User: The target is an XRE-family helix-turn-helix DNA-binding transcriptional regulator from Bacillota, possibly just one domain: MAVRNRLKELRHDNRMNQTEFAELLGVNRQLYNRWERQVAQPSVEWVLRISAKLGVPMEQIVYLDDSEPN

The starting minibinder: SNDRLALILLLKAYKLLRSVKSPTARKYYEEVVKAGADKEAIAKILERAAKNGELPADVREKLRETARQFREMIAKEEAEAQ

The predicted pose of the binder on its target:
């Protein structure tokens, strides 16, 4: 059971590159890149901000992967 | 690490409540969604759900454990704020 995110999918839905999307979300591009690569995950507070900015529920941003390593 | 754990516990709570196909479980799910990142509010909702006999016993036990973990996280954060 591991946390994963759908940020890459959301970025493509918005037709933006990583620099543009990080700027839209108000997050450092290096941190955004780490989230998109799944080597880090956004905090609950970050997920709530992203949810408000994009108008999507938290569950469309992050989820638990049941096929998980951990 | 507290941030990762908080996210895991929140998503676990969502998954548990969504696994039960009932209006009662749906109501608790909606309450947790409205609570956002308020860990104490979430813990209280899960504790109340864990006492509601309309939910399956195994789900209630897992909700109780999840609420306990939220409470431990809150206590640790309060201790670290000293």
């Amino acid at each position: 059971m591991a946390v994963r995110n759908r940020l890459k999918e959301l970025r493509h839905d918005n037709r933006m590159n990583q620099t543009e999307f990080a700027e839209l979300l108000g997050v450092n591009r290096q941190l955004y890149n780490r989230w998109e690569r799944q080597v880090a995950q956004p905090s609950v507070e970050w997920v709530l901000r992203i949810s408000a900015k994009l108008g999507v529920p938290m569950e469309q941003i992050v989820y638990l992967d049941d096929s998980e390593p951990n | 690490s507290n941030d990762r754990l908080a996210l895991i516990l929140l998503l676990k709570a969502y998954k548990l409540l969504r696994s039960v196909k009932s209006p009662t479980a749906r109501k608790y799910y909606e309450e947790v969604v409205k609570a956002g990142a308020d860990k104490e509010a979430i813990a209280k909702i899960l504790e109340r759900a864990a006492k509601n006999g309309e939910l399956p016993a195994d789900v209630r036990e897992k909700l109780r454990e999840t609420a306990r973990q939220f409470r431990e996280m809150i206590a640790k954060e309060e201790a670290e704020a000293q």

How does it sit?

Reply: Mainly on its first helix. Binder D3, L7, I8, L10 and L11 cover target V3, S43, V44, M58 and V62 through L64, while binder Y14, R18 and Y29 meet target E59. Every structure and effect here is computed by prediction rather than measured.

User: Take I to E at position 8, L to R at position 11 and K to F at position 15. I8 touches target V3, L11 covers target V62 through L64, and K15 has no steady partner. Does binding rise, fall or hold?

Reply: It is predicted to fall, with no reliable placement. Charges probably suit this nonpolar patch poorly. The start remains the parent, the design that further swaps build on.

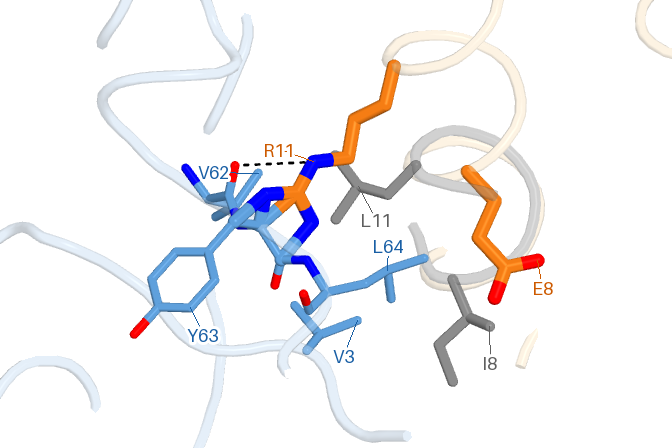
L to R at position 11 and I to E at position 8, old side chains gray and new orange, with target V3 and V62 through L64 blue. Dashes in these pictures mark polar contacts in a single prediction; the discussion ignores those that don't recur across predictions.

User: I can only afford improvements. Do I to M at position 8, against target V3, and G to W at position 36, grazing target L48, qualify?

Reply: They don't; predicted binding drops and the docking becomes uncertain. Tryptophan may crowd the loop, though either swap could be responsible.

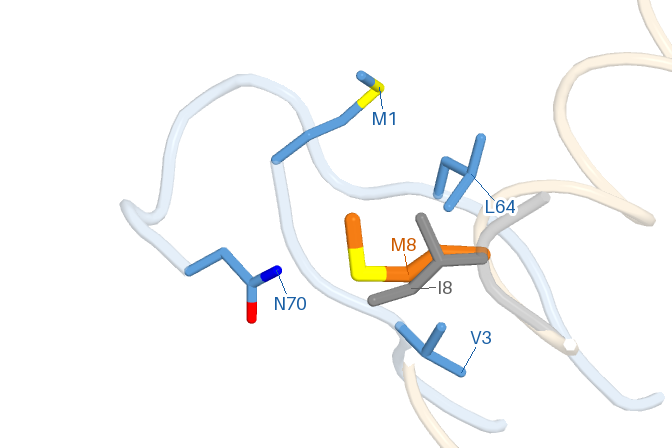
I to M at position 8, near target V3 and L64.

User: Consider K to R at positions 12 and 15, plus N to D at position 52. Only K12 brushes the target, at L64. Is this neutral?

Reply: No, it's predicted to be beneficial, and becomes the parent. R12 grazes target L64 and N70, and D52 has no steady partner. R15 rests on target L64, hydrogen-bonds to its backbone and forms a salt bridge with target D66. Arginine's reach plausibly helps, though no swap is isolated.

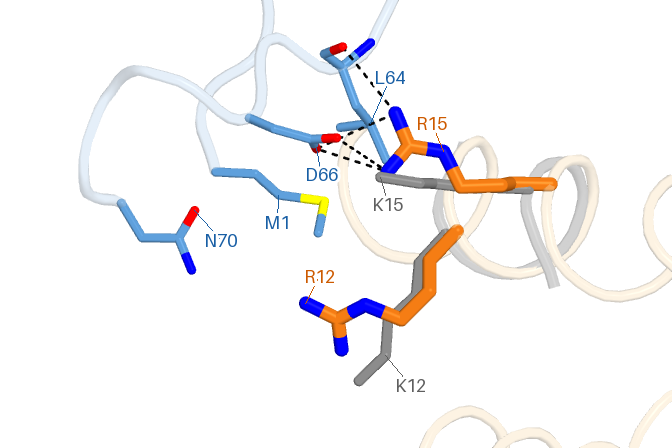
K to R at positions 12 and 15, near target L64, D66 and N70.

User: Do I to S at position 8, R to H at position 18 and Y to N at position 29 help or harm? I8 touches target V3 and L64, while R18 and Y29 bond with target E59.

Reply: They harm predicted binding greatly, leaving no dependable pose. Serine offers little nonpolar surface, and the other two may fall short of target E59.

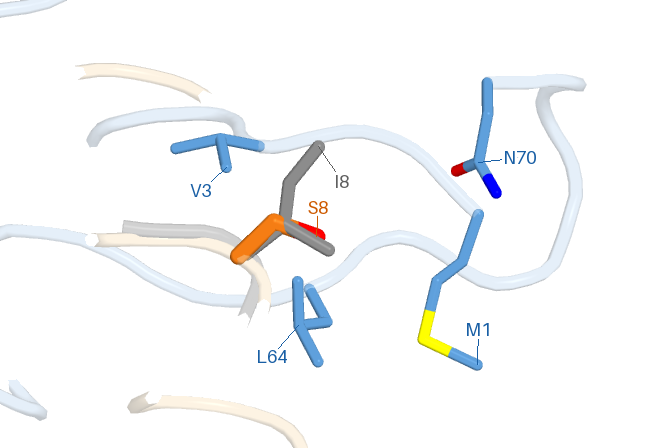
I to S at position 8, overlaid on the parent's pose near target V3 and L64.

User: Which way does binding go with A to V at position 6, L to V at position 10 and R to S at position 15? A6 skims target V44, L10 contacts target V44 and M58, and R15 holds target L64 and D66.

Reply: Sharply down in the prediction, with placement unresolved. Shortening residues 10 and 15 probably sacrifices packing and a salt bridge.

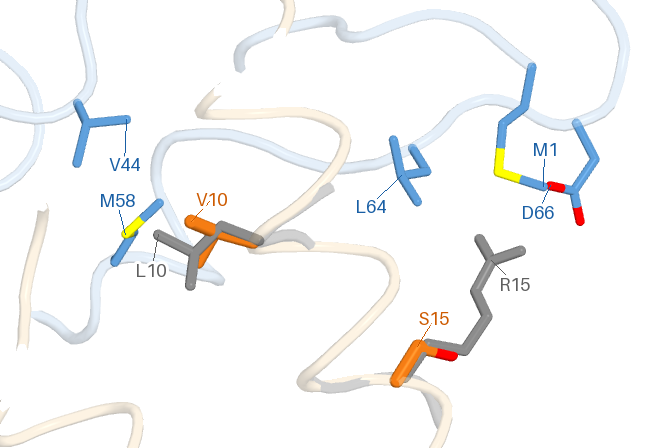
R to S at position 15 and L to V at position 10, overlaid on the parent's pose near target V44, M58, L64 and D66.

User: Do D to S at position 3, L to N at position 11 and Y to E at position 29 earn a place? The old residues meet target S43, V62 through L64, and E59, respectively.

Reply: No; modelled binding plunges, and no clear pose emerges. Asparagine puts a polar group amid nonpolar packing, and glutamate may repel target E59.

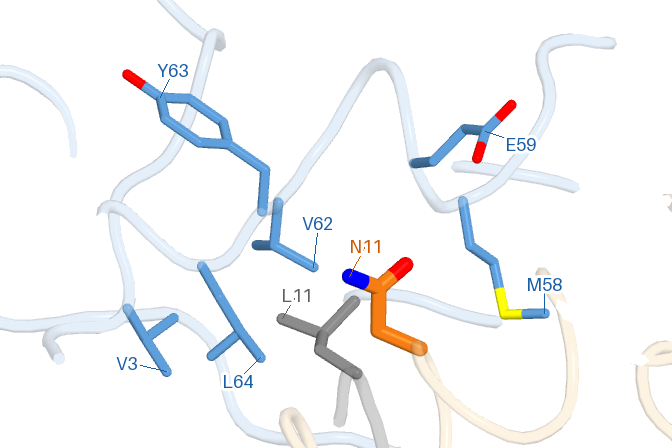
L to N at position 11, near target V62, Y63 and L64.

User: G36 lightly touches target V44 and L48. Is G to Y at position 36 neutral?

Reply: No, it's predicted to be detrimental, and the pose is uncertain. The loop may need glycine's small size or backbone freedom.

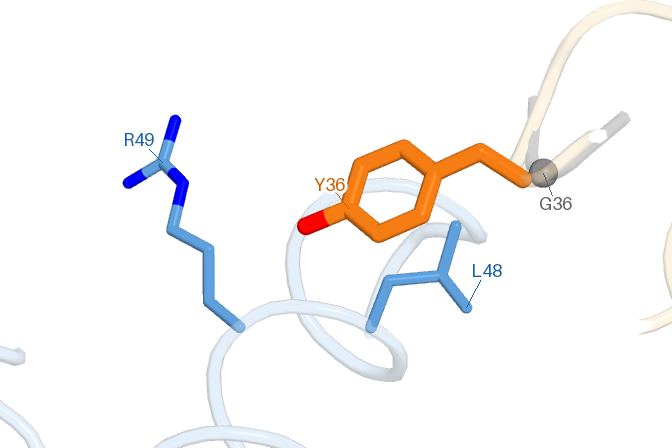
G to Y at position 36, near target L48 and R49.

User: L7 sits against target V3 and V44. Tell me plainly whether L to Y at position 7 helps or harms.

Reply: It harms predicted binding severely. No trustworthy pose remains, but a large ring with a hydroxyl probably fits badly between these valines.

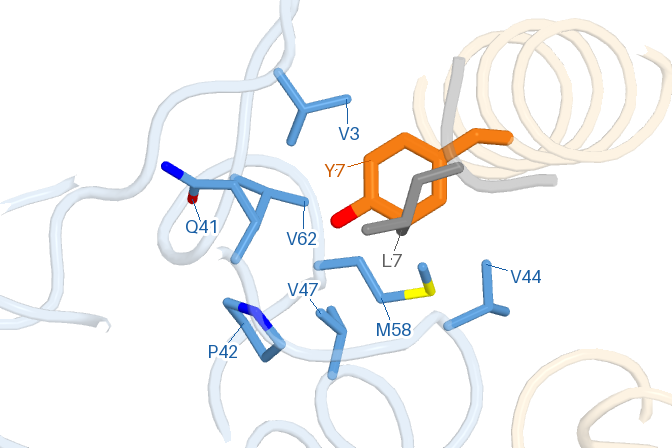
L to Y at position 7, near target V3, V44 and V47.

User: Do I to A at position 8 and A to G at position 37 raise, lower or preserve binding? I8 contacts target V3 and L64; A37 brushes target V44, E45 and L48.

Reply: They lower predicted binding steeply, leaving the docking unsettled. Both remove nonpolar surface, and glycine may loosen the loop.

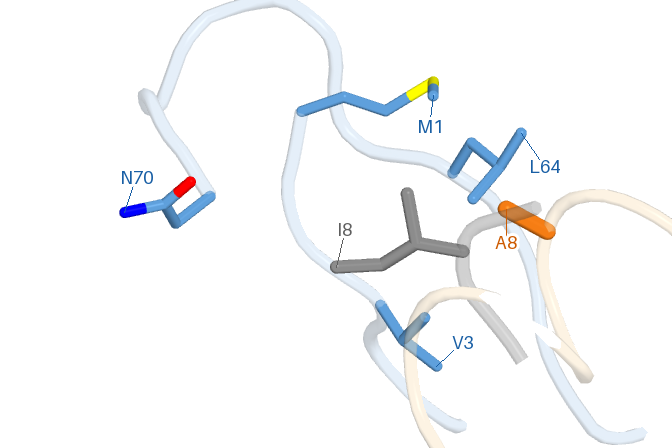
I to A at position 8, near target V3 and L64.

User: R4 grazes target V3 and Q41. Does R to E at position 4 qualify as an improvement?

Reply: It qualifies; predicted binding rises, making this the parent. E4 settles against target V3, though binder Y14 loses contact with target M58. Glutamate may fit better, and negative charge generally stabilizes a helix's first turn.

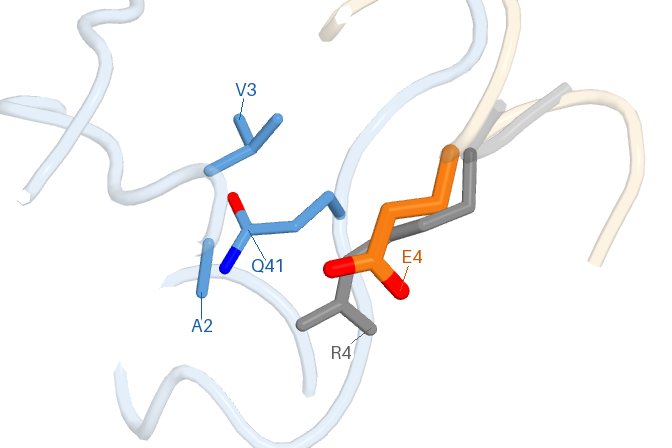
R to E at position 4, near target V3 and Q41.

User: A37 now rests on target V44 and E45. Is A to S at position 37 neutral?

Reply: No, it's computed to be detrimental. Serine keeps both partners, so the contacts don't explain the loss.

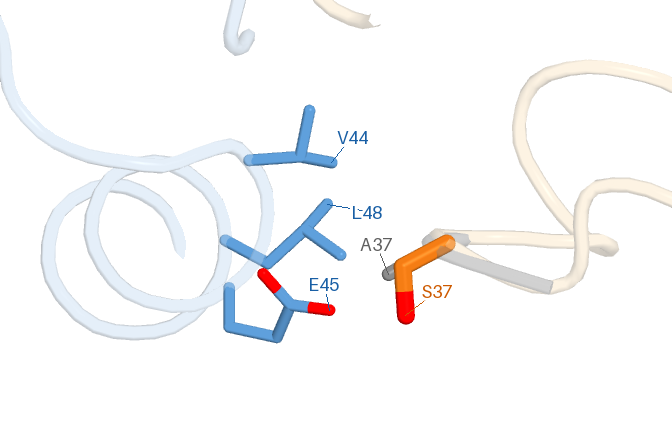
A to S at position 37, near target V44, E45 and L48.

User: Do E to Q at position 4, Y to Q at position 14 and L to V at position 16 help or harm? E4 contacts target V3, Y14 target E59, and L16 nothing consistently.

Reply: They harm expected binding. Q4 only skims target V3, Q14 only skims target M58 and E59, and V16 stays unengaged. Binder A37 also loses packing against target V44. Looser contact probably outweighs binder R15 regaining its hydrogen bond to target L64.

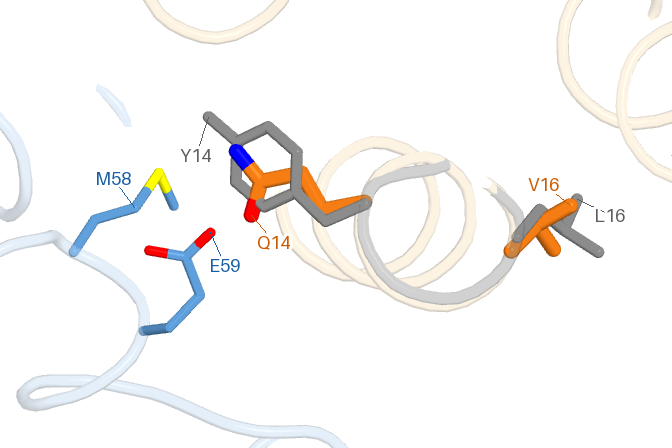
Y to Q at position 14 and L to V at position 16, with target M58 and E59.

User: What happens to binding with A to P at position 57 and F to Y at position 70? Neither fourth-helix residue steadily touches the target.

Reply: It rises in the prediction, and this design becomes the parent. Neither new residue engages the target, while binder L10 gains packing against target V44 and binder Y29 loses it against target E59. Any effect is presumably indirect.

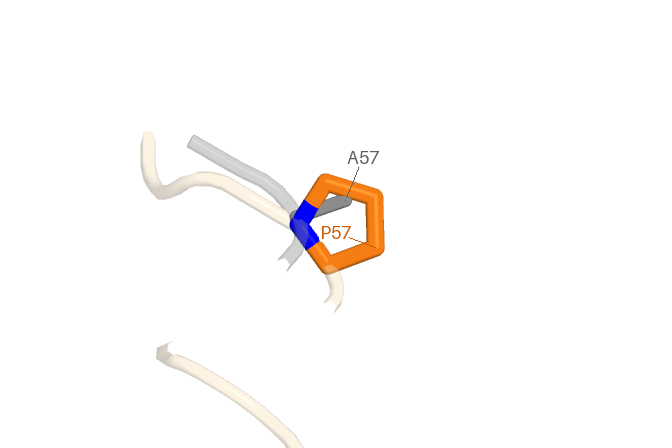
A to P at position 57, with no target residue close enough to draw.

User: Are E to Q at position 4, A to S at position 37 and T to I at position 66 worth my budget? E4 meets target V3, A37 target V44 and E45, and binder T66 has no regular partner.

Reply: No; predicted binding falls heavily, without a credible pose. S37 was unfavorable alone, and the other swaps may add to that.

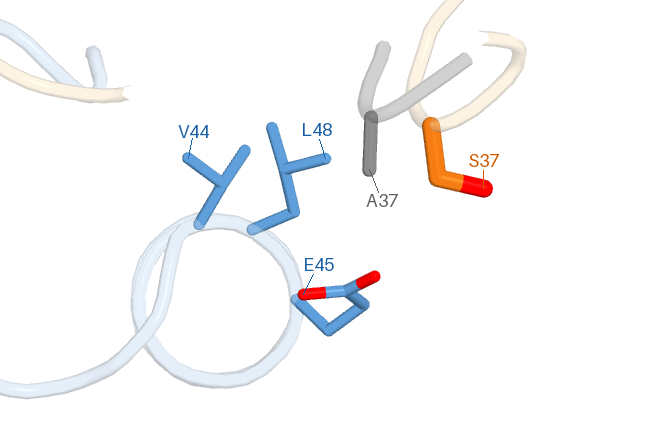
A to S at position 37, overlaid on the parent's pose near target V44, E45 and L48.

User: Is it neutral to combine Y to R at position 14, R to K at position 15 and E to A at position 80? Y14 lies against target M58 and E59, R15 holds target L64 and D66, and E80 is unengaged.

Reply: No, it's predicted to be beneficial, giving a new parent. R14 still touches target M58 and forms a salt bridge with target E59, while binder R18 loses its own. K15 and A80 lack steady contacts. Binder L7 gains target V47, and binder L11 gains target E59. Arginine may suit position 14 by supplying both packing and charge.

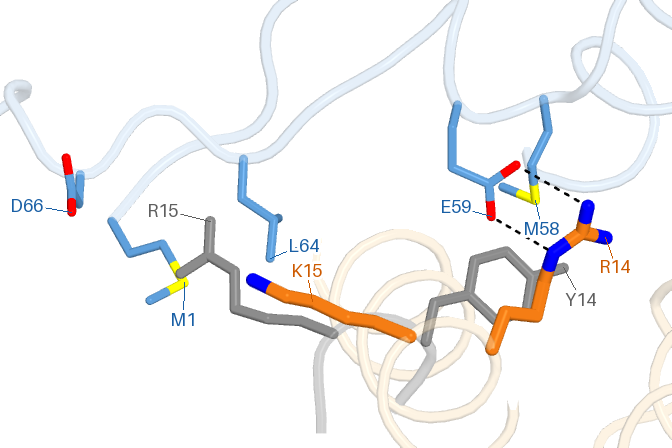
Y to R at position 14 and R to K at position 15, near target M58, E59, L64 and D66.

User: Do I to K at position 8, L to E at position 10 and R to Y at position 14 raise, lower or preserve binding? The old residues cover target V3 and L64, V44 and M58, and M58 and E59, respectively.

Reply: They lower modelled binding drastically, with no convincing placement. Earlier parents accommodated Y14, so charges on the nonpolar face are the likelier cause.

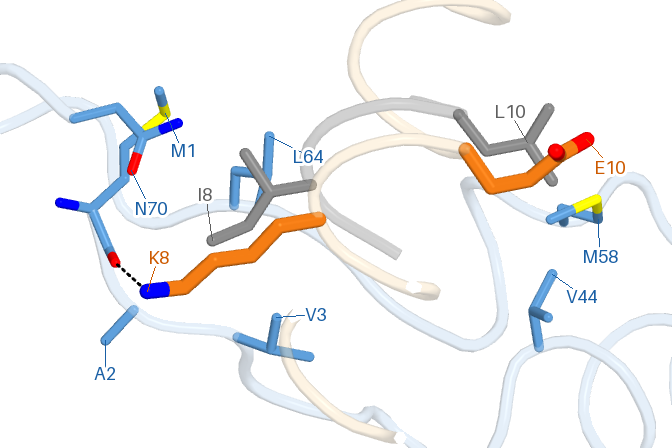
I to K at position 8 and L to E at position 10, near target V3, V44, M58 and L64.

User: Do R to K at position 14 and A to L at position 37 make the cut? R14 holds target M58 and E59, and A37 target V44 and E45.

Reply: They don't; predicted binding is far weaker. K14 keeps the packing and salt bridge, and L37 adds target L48. Target E59 gains a hydrogen bond from binder Y29 but loses binder L11. These contacts hardly explain the drop, though leucine might wedge the surfaces apart.

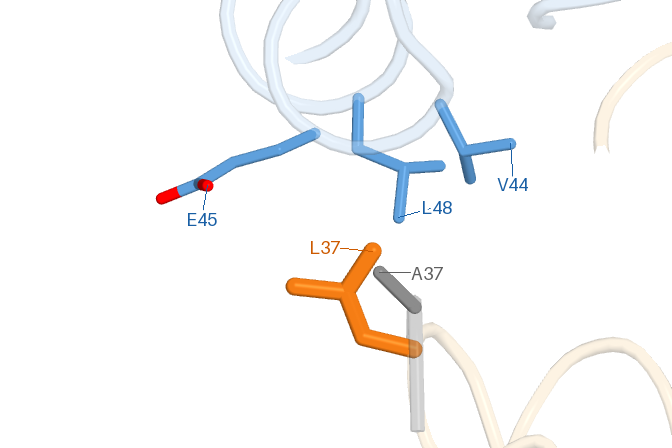
A to L at position 37, near target V44, E45 and L48.

User: Take L to D at position 7, I to Y at position 8 and R to Y at position 14. L7 touches target V3, V44 and V47, I8 target V3 and L64, and R14 target M58 and E59. Is that neutral?

Reply: No, it's predicted to be very detrimental, and the pose is indeterminate. Burying aspartate among valines is probably costly, and tyrosine cannot keep the salt bridge.

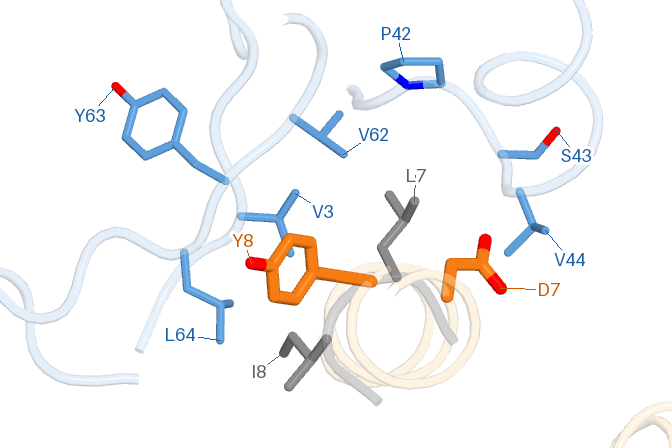
L to D at position 7 and I to Y at position 8, near target V3, V44 and L64.

User: Do A to L at position 13 and R to L at position 14 help or harm? A13 lacks a steady partner; R14 engages target M58 and E59.

Reply: They harm computed binding badly. L13 stays unengaged, and L14 keeps only target M58. Binder Y29 gains a hydrogen bond to target E59, but binder D3, E4 and L7 lose, respectively, target S43, a hydrogen bond to target V3's backbone, and target V47. The missing charge or added bulk may shift the helix.

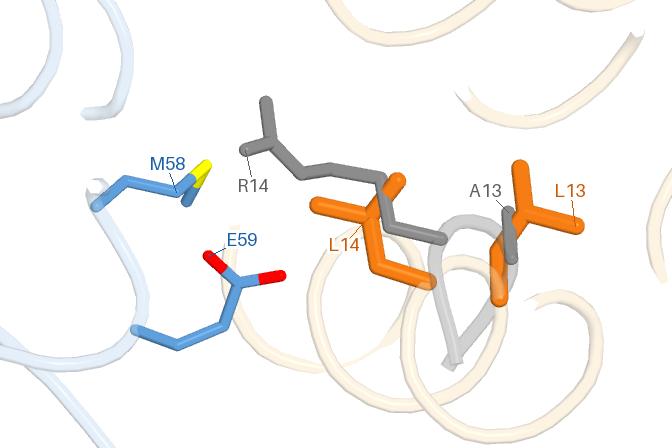
R to L at position 14 and A to L at position 13, with target M58 and E59.

User: Which design is best overall?

Reply: The one carrying E4, R12, R14, D52, P57, Y70 and A80, predicted to bind far better than the start: SNDELALILLLRARKLLRSVKSPTARKYYEEVVKAGADKEAIAKILERAAKDGELPPDVREKLRETARQYREMIAKEEAAAQ

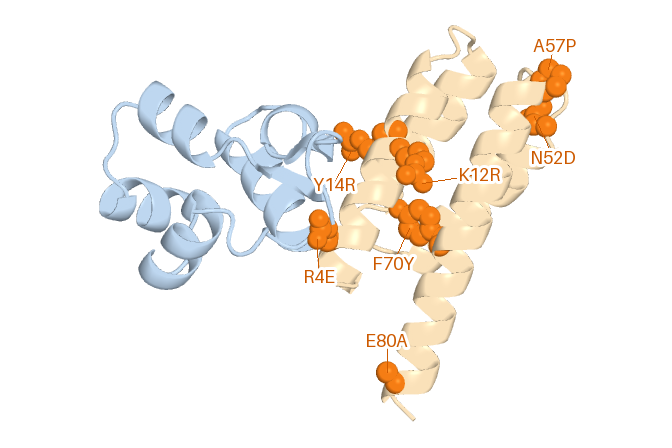
The final complex, target pale blue and binder pale orange, with side chains that differ from the start as orange spheres.

User: What does this target want from a binder?

Reply: The predictions favor an aliphatic helix face, with binder L7, I8, L10 and L11 covering target V3, V44, V47, M58 and V62 through L64. At one end they favor binder D3 against target S43 and binder E4 bonding to target V3's backbone. At the other, they favor binder R14 lying across target M58 and pairing with target E59. The binder's loop fares best with small G36 and A37.

They disfavor tyrosine at binder position 7, aromatics at 36 and serine at 37. Designs that put charged, polar or shorter side chains on the aliphatic face, or replace R14, also fare worse, though that evidence comes from combined swaps.